A site made of exposed β-strands and flanking loops poses a mixed chemical problem: a binder must cover nonpolar side chains while accommodating the charges and backbone polar groups that lie among them. Here that surface belongs to a DNA ligase D 3'-phosphoesterase domain-containing protein from Nocardioides.

The target sequence is: MSASIFVVQRHRATTLHFDLRLEVDGVLASWAVPKEPSTDPQVKRLAVQVDDHELAHATYEDENKSIWDHGTYDSLTEPDAATAIAAGHLKFELHGARLTGVFALTRTRMNGDPKNWILVKVSGHGG

The starting design is a helical minibinder of 64 residues: QTPLEIFFEDLEKVFKTPEEVLEFLIEMALYRFAKKGEDLRKVKKDIKKLYKKYLEWREKKKKQ

Co-folded model of the target and the binder:
């Protein structure tokens, strides 16, 4: 299987946030993470799902947006990442310069709003 | 099962302690404040109510 890419872009907009993007079926599935992603399993991050981005966006930079981390990822949730994201739970392993190890994204449905996910580093799976 | 109970079940898929849940609820509320400009006093009151409901739900579930 070809390795799928991930990128985290540091974005200084109205407020500072981090855009986590995972290559899925030729596009970048994307979440806005208001606080810096962490490899500390005690740290839980809000990740707000936003529209998919085209693959070319993975290397995009400007005065207010820079590449904070990038690399490849492996989906650990069967049968694939697209299905896992649609179902609201994706376990995946990151191979970046800053972010390494196993992470999970889990959708919540507060008041029927499906955009709010939880990003967490999974305990006991690298570091 | 209510939408709120579904949300609490979603949270417990990830979080092990009520303290972790509280920290996450605060983060969600602060994001709404920063993005939507809601009154901070209202946001604080909403968090307290929601956390109290979570704790009550958790206690009721333990007794089942």
């Amino acid at each position: 299987m070809s390795a799928s890419i991930f990128v985290v872009q540091r974005h200084r907009a109205t407020t500072l946030h981090f855009d986590l993007r995972l290559e899925v079926d030729g596009v970048l599935a994307s979440w806005a993470v208001p606080k810096e992603p962490s490899t500390d399993p005690q740290v839980k991050r809000l990740a707000v799902q936003v529209d998919d981005h085209e693959l070319a966006h993975a290397t995009y930079e400007d005065e207010n947006k820079s590449i904070w981390d990038h690399g490849t990822y492996d989906s650990l949730t069967e049968p694939d990442a697209a299905t896992a994201i649609a179902a609201g739970h994706l376990k995946f392993e990151l191979h970046g310069a800053r972010l390494t190890g196993v992470f999970a994204l889990t959708r919540t449905r507060m008041n029927g709003d499906p955009k709010n996910w939880i990003l967490v580093k999974v305990s006991g799976h690298g570091g | 099962q209510t939408p709120l109970e579904i949300f609490f079940e979603d949270l417990e898929k990830v979080f092990k302690t009520p303290e972790e849940v509280l920290e996450f609820l605060i983060e969600m509320a602060l994001y709404r404040f920063a993005k939507k400009g809601e009154d901070l006093r209202k946001v604080k009151k909403d968090i307290k109510k929601l956390y109290k409901k979570y704790l009550e739900w958790r206690e009721k579930k333990k007794k089942q």

All structures and effects on binding described here are computed, not measured, and reflect how a structure prediction model judges the interface. Each variant is made from and compared with the template, meaning the best design so far. Edited residues belong to the binder, and their contact partners to the target.

The first edit, Phe7→Trp, enlarges a ring in helix 1 that rests on the target's Thr108 and Met110. Predicted affinity falls. The model cannot place this variant reliably, so poor accommodation of the bulkier indole is only an inference.

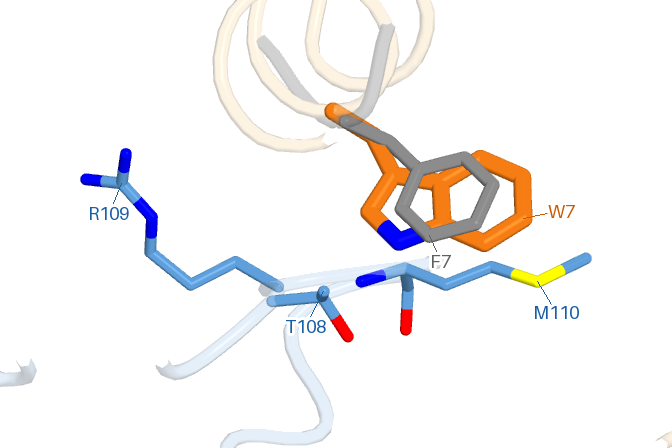
Phe7→Trp laid onto the template's pose near Thr108, Arg109 and Met110, with the old side chain gray, the new one orange and target residues blue. Here and below, any dashes link polar atoms that lie close in one sampled model; the text counts only contacts that most of the models share.

In helix 2, Glu27→Gln neutralizes a residue that lies against target Lys35 and Leu46 and hydrogen-bonds to the Leu46 backbone. The edit is predicted to stabilize the complex, and the variant becomes the template. Gln27 keeps these contacts and adds a hydrogen bond to the backbone of Lys44. An amide can both donate and accept hydrogen bonds, which probably suits this stretch of main chain better than a carboxylate does.

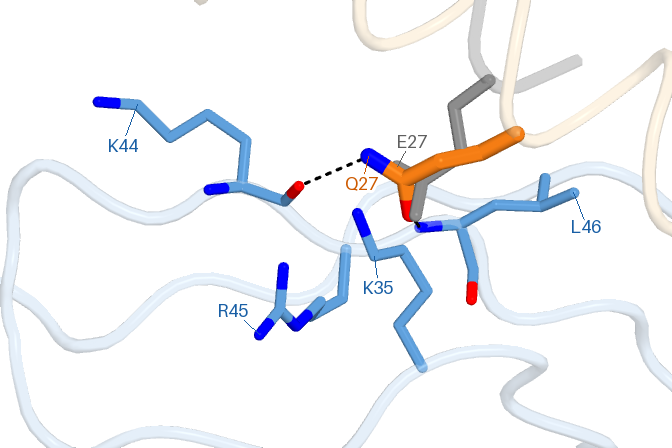
Glu27→Gln beside target Lys35, Lys44, Arg45 and Leu46.

Phe15→Gly removes a side chain in the binder's loop that contacts Lys44 and Ile118. By the model, the variant is much less likely to bind. No dependable pose emerges; lost nonpolar contact and a more flexible loop could both contribute.

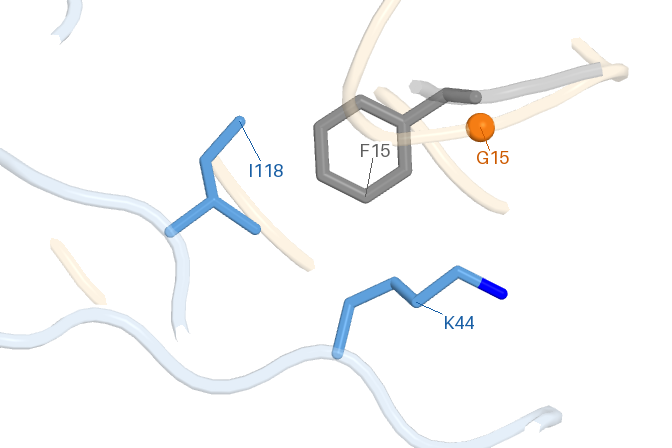
Phe15→Gly laid onto the template's pose, with target Lys44 and Ile118.

Phe15→Trp enlarges the same ring, while Ala34→Ser adds a hydroxyl to a residue touching target Thr15. The pair is predicted to destabilize the complex. With the binder's placement uncertain, neither edit can be singled out.

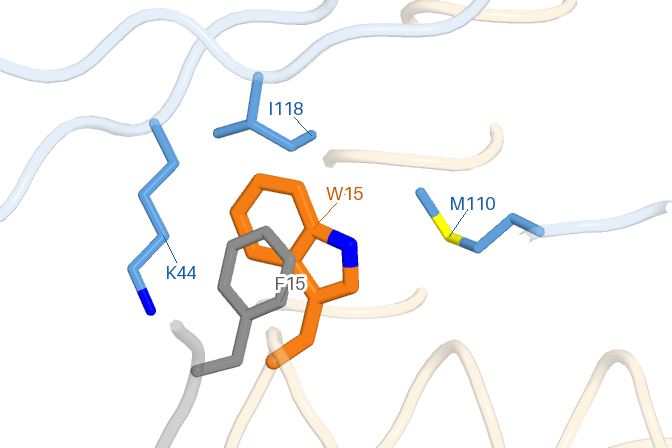
Phe15→Trp with target Lys44, Met110 and Ile118.

Gln27→Tyr puts an aromatic ring in place of the amide bonded to the Lys44 and Leu46 backbone. Predicted affinity falls steeply. The model finds no convincing arrangement, plausibly because a phenol cannot reproduce the amide's hydrogen-bond geometry.

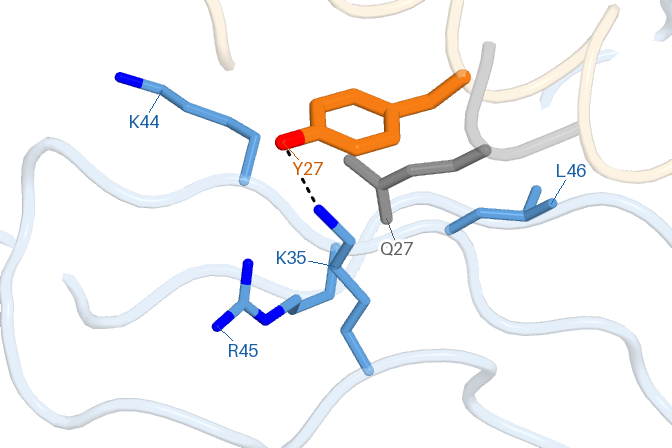
Gln27→Tyr with target Lys35, Lys44, Arg45 and Leu46.

Gln27→Leu replaces that amide with hydrocarbon and comes with Phe7→Trp, whose original ring now touches Thr108, Arg109 and Met110. The combination is predicted to destabilize the complex greatly, and its geometry is unresolved. Leucine's side chain cannot form hydrogen bonds, but since Trp7 is unfavorable alone, the loss may be shared.

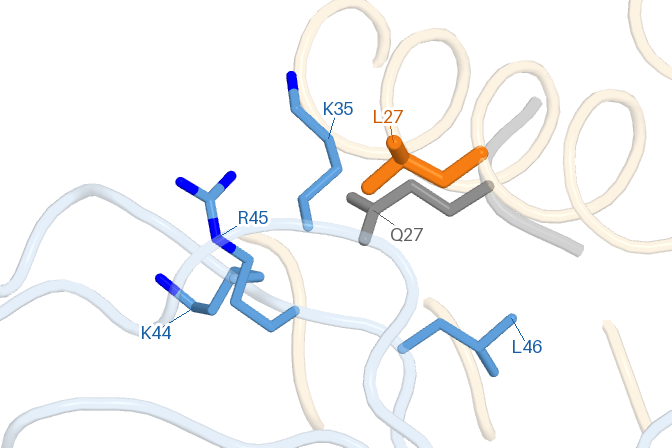
Gln27→Leu near target Lys35, Lys44, Arg45 and Leu46.

Phe15→Gln exchanges the ring on Lys44 and Ile118 for a flexible polar chain. The model considers this variant less likely to bind and gives it no reliable pose. Glutamine is presumably a poorer cover for isoleucine and the aliphatic stem of lysine.

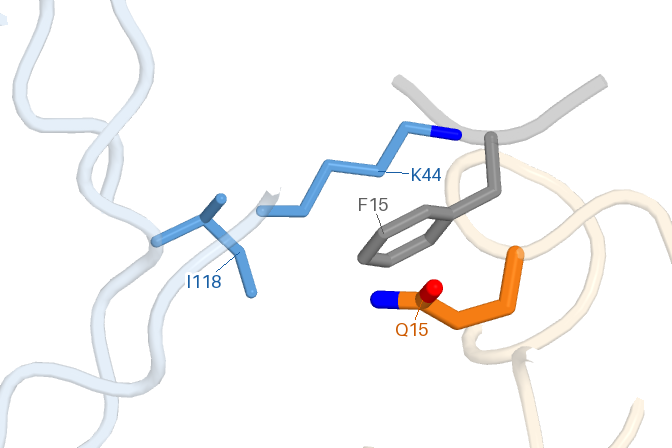
Phe15→Gln with target Lys44 and Ile118.

Phe15→Val shrinks the same loop residue, and Tyr31→Glu replaces a ring lying on target Pro34 and Val48. A large fall in predicted affinity follows. No contacts can be assigned with confidence, although removing both rings and bringing a charge toward nonpolar surface is a reasonable explanation.

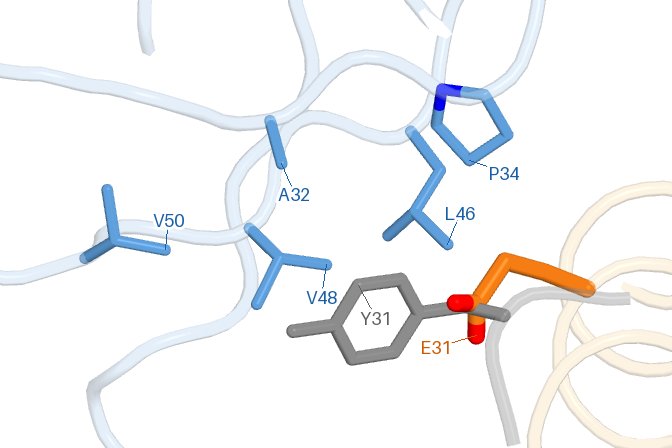
Tyr31→Glu with target Ala32, Pro34, Leu46, Val48 and Val50.

Another variant combines Phe7→Trp, at the contact with target residues 108 to 110, and Phe15→Asp, at the contact with Lys44 and Ile118. Binding becomes far less likely by the model, which settles on no clear pose. A carboxylate would be costly to bury against Ile118, perhaps compounding the penalty of Trp7.

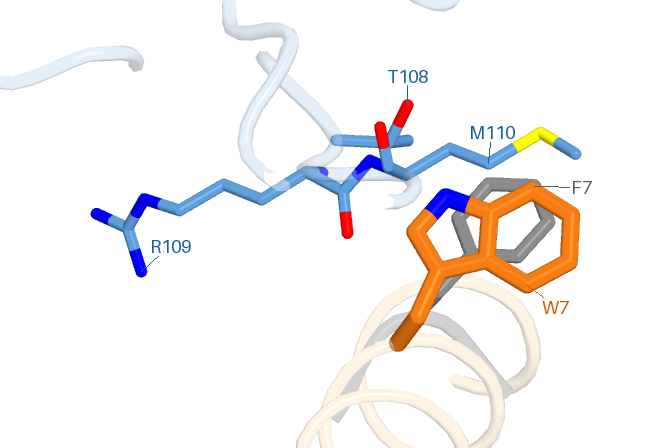
Phe7→Trp in the paired variant, laid onto the template's pose beside target Thr108, Arg109 and Met110.

Arg32→Lys conserves the charge of a helix 2 residue that has no persistent contact with the target. Predicted affinity rises sharply, and Lys32 joins Gln27 in the template. The lysine only grazes Met110, while binder Tyr31 gains contact with Leu46. These small differences do not account for the size of the effect.

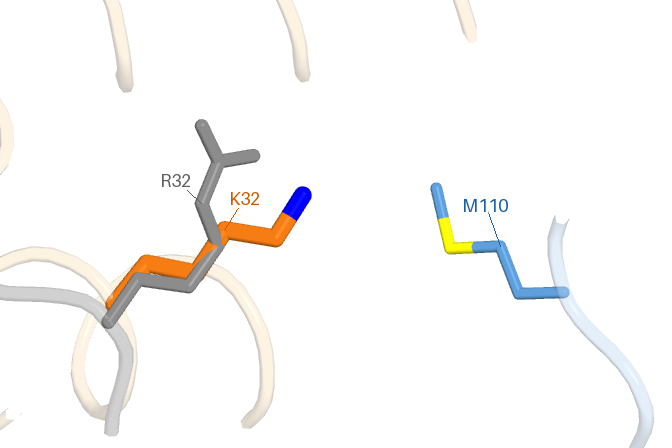
Arg32→Lys with target Met110.

Val14→Ile adds a carbon to a helix 1 residue nestled against Lys44, Thr106 and Ile118. This is predicted to destabilize the complex. The binder shifts, leaving Ile14 on Lys44 and Thr108. Its Leu11 and Phe24 reach Met110, but its Phe7 and Asp10 lose Thr108, suggesting that the extra bulk is accommodated by a less favorable seating.

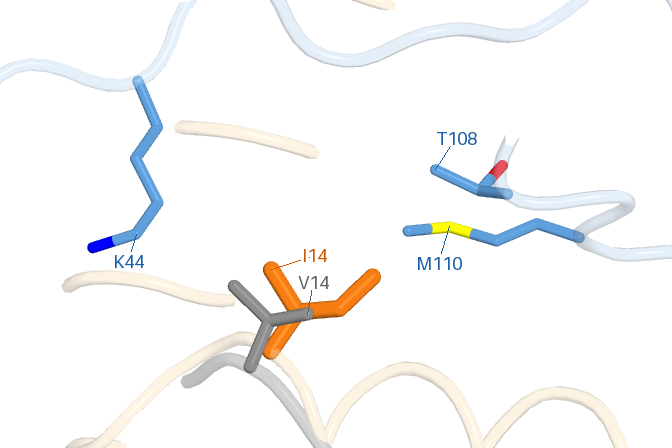
Val14→Ile with target Lys44, Thr108 and Met110, the old binder laid onto the new pose.

Glu23→Asp shortens an acid salt-bridged to target Lys35, and Phe33→Ile changes a residue with no lasting target contact. By the model, the variant is more likely to bind, and both edits are carried forward. Asp23 retains the bridge, and Ile33 meets Thr14 and Thr15. The pose also shifts: binder Phe7 leaves Thr108 and Arg109 and gains Asn111, while binder Leu11 and Val14 reach Met110. The gain may come from the threonine contacts or the repositioning, and cannot be assigned to either edit alone.

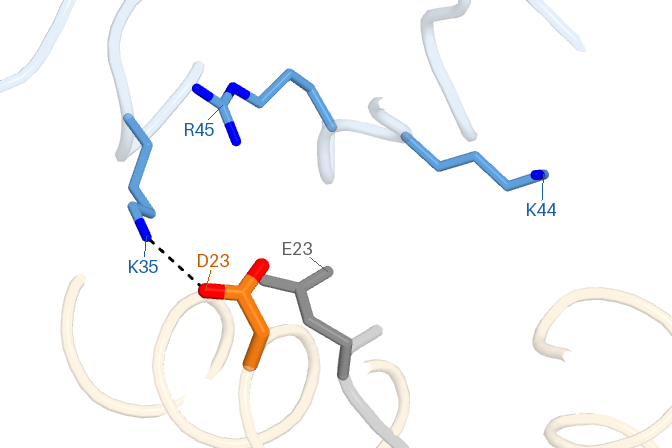
Glu23→Asp with target Lys35, Lys44 and Arg45.

Phe24→Val trims a side chain covering Leu46, Met110 and Ile118, while Tyr31→Trp enlarges one now on Ala32 and Val48. Predicted affinity falls a long way. Val24 merely brushes Leu46 and binder Val14 loses Met110, although Trp31 extends to His17 and Val50. The indole's wider reach does not rescue the pair, and either edit could be responsible.

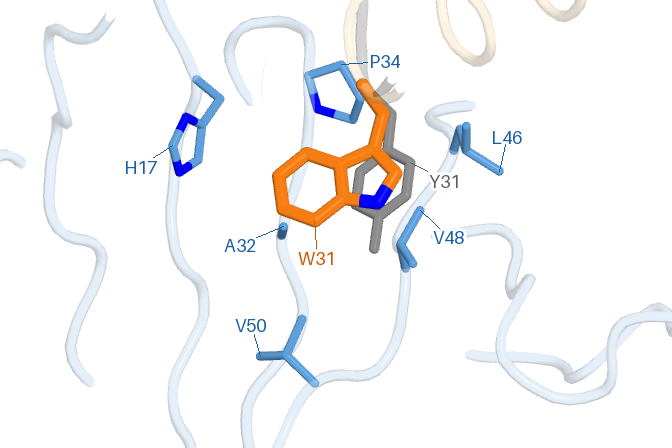
Tyr31→Trp among target His17, Ala32, Pro34, Leu46, Val48 and Val50.

Phe24→Gly removes that same phenylalanine side chain altogether, alongside Leu30→Ile at a contact with target Lys35. Together they are predicted to stabilize the complex, giving a new template. Gly24 makes no steady contact, and Ile30 touches Pro34 as well as Lys35. Binder Val14 gains Thr108 and Ile118, and binder Phe15 reaches Met110 as Phe7 and Leu11 leave it. Neighbors thus appear to take over part of the ring's surface, although the two edits are not tested separately.

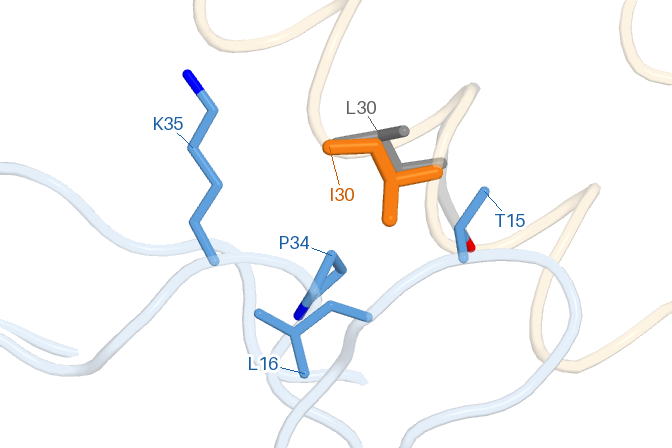
Leu30→Ile with target Thr15, Leu16, Pro34 and Lys35.

Asp10→Ala shortens a residue resting on Met110, and Glu20→Asp shortens the salt-bridge partner of Lys44. The model rates binding as less likely. Both new residues only skim their partners, and the backbone hydrogen bond from binder Val14 to Lys44 disappears. Aspartate may be too short to hold this lysine, though Ala10 could also contribute.

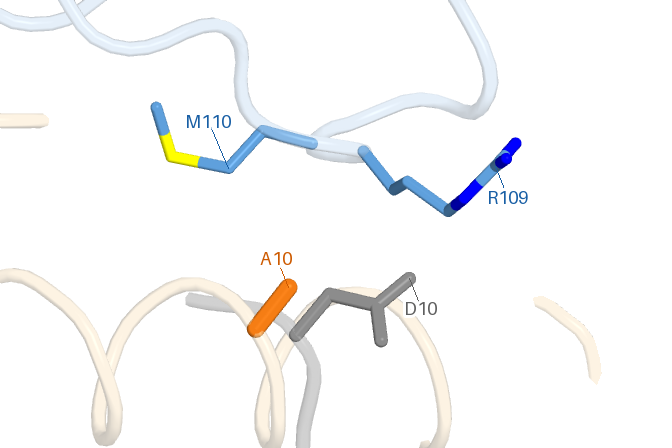
Asp10→Ala with target Arg109 and Met110.

Asp10→Gln alters the same Met110 contact and is paired with Lys63→Asn in helix 3, where there is no regular target contact. Predicted affinity is essentially unchanged, so the template stays. Gln10 keeps Met110 and hydrogen-bonds to the Asn111 backbone, and binder Phe7 and Leu11 regain Met110. The new bond may do little more than replace one to water.

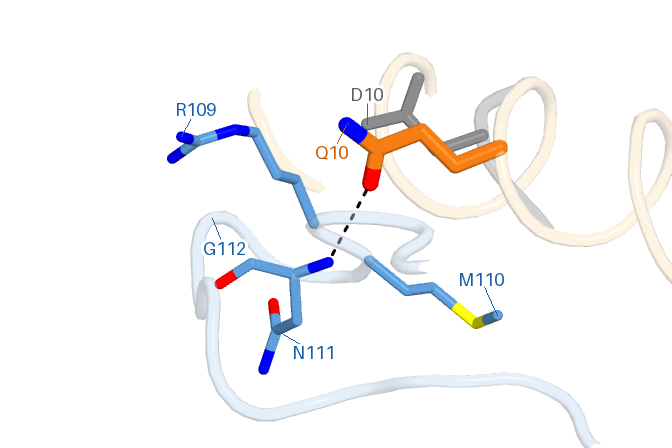
Asp10→Gln with target Arg109, Met110, Asn111 and Gly112.

Gln27→Met substitutes a thioether for the amide that lies along target Lys35, Arg45 and Leu46 and bonds to the Lys44 and Leu46 backbone. The predicted destabilization is large, and no trustworthy pose remains. Because methionine is similar in size, the result points to hydrogen bonding as the requirement here.

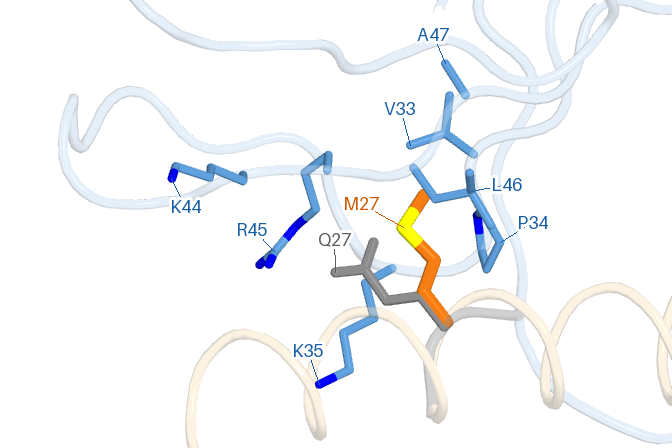
Gln27→Met laid onto the template's pose, with target residues including Lys35, Lys44, Arg45 and Leu46.

Tyr31→Val places a small branched residue where the ring meets Ala32 and Val48. Predicted affinity falls. Val31 touches Pro34 and Val48 but not Ala32, and the binder's own Lys35 gains a hydrogen bond to target His17. Valine's shorter reach and lower helix propensity may outweigh that gain.

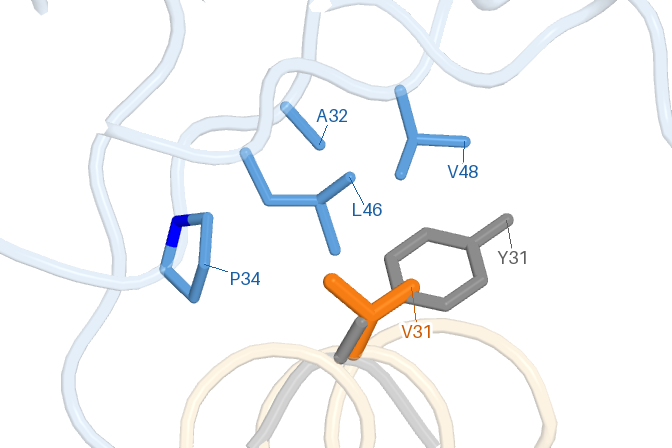
Tyr31→Val with target Ala32, Pro34, Leu46 and Val48.

Lys16→Val changes a loop residue in marginal contact with Lys44, while Gln27→Arg replaces the backbone-bonded amide. By the model, this variant is much less likely to bind, and its position on the target is uncertain. Arginine's side chain cannot accept a hydrogen bond and would bring positive charge toward target Lys35, Lys44 and Arg45. It is the likelier cause, though Val16 is not excluded.

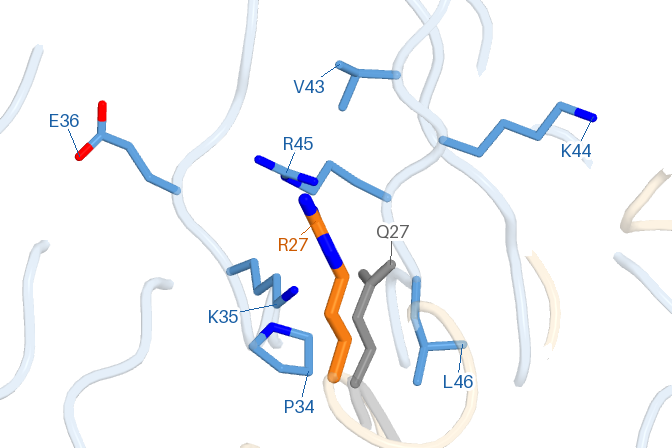
Gln27→Arg laid onto the template's pose, with target residues including Lys35, Lys44, Arg45 and Leu46.

The best design overall carries Glu23→Asp, Phe24→Gly, Glu27→Gln, Leu30→Ile, Arg32→Lys and Phe33→Ile. Its interface is confidently modelled, and its predicted affinity is far above that of the starting design.

Its sequence is: QTPLEIFFEDLEKVFKTPEEVLDGLIQMAIYKIAKKGEDLRKVKKDIKKLYKKYLEWREKKKKQ

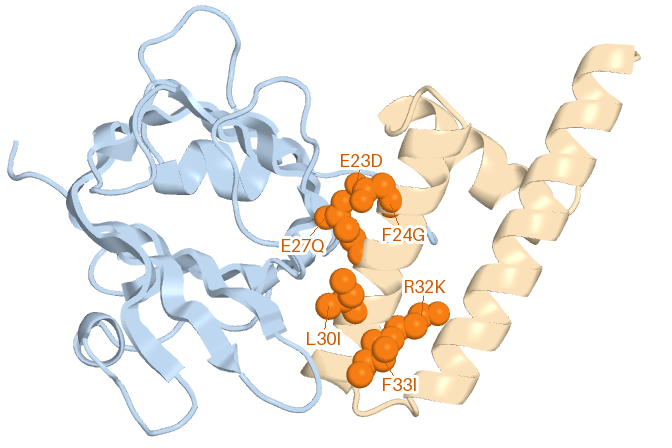
The final complex, with the target pale blue, the binder pale orange and side chains that differ from the start shown as orange spheres.

The predictions favor, most clearly, a glutamine at binder position 27 that pairs with the target backbone at Lys44 and Leu46. Around it they favor nonpolar groups of particular sizes: Val14 and Phe15 over target Met110 and Ile118, Tyr31 on target Ala32 and Val48, and phenylalanine rather than tryptophan at position 7. The binder's Glu20 and Asp23 complement target Lys44 and Lys35, respectively. Lysine is preferred to arginine at position 32 for reasons the contacts leave open, while Asp23, Gly24, Ile30 and Ile33 are supported only as members of paired edits. The predictions argue against replacing the amide at 27, adding bulk at 7 or 14, and exchanging the rings at 15 or 31 for small or polar side chains.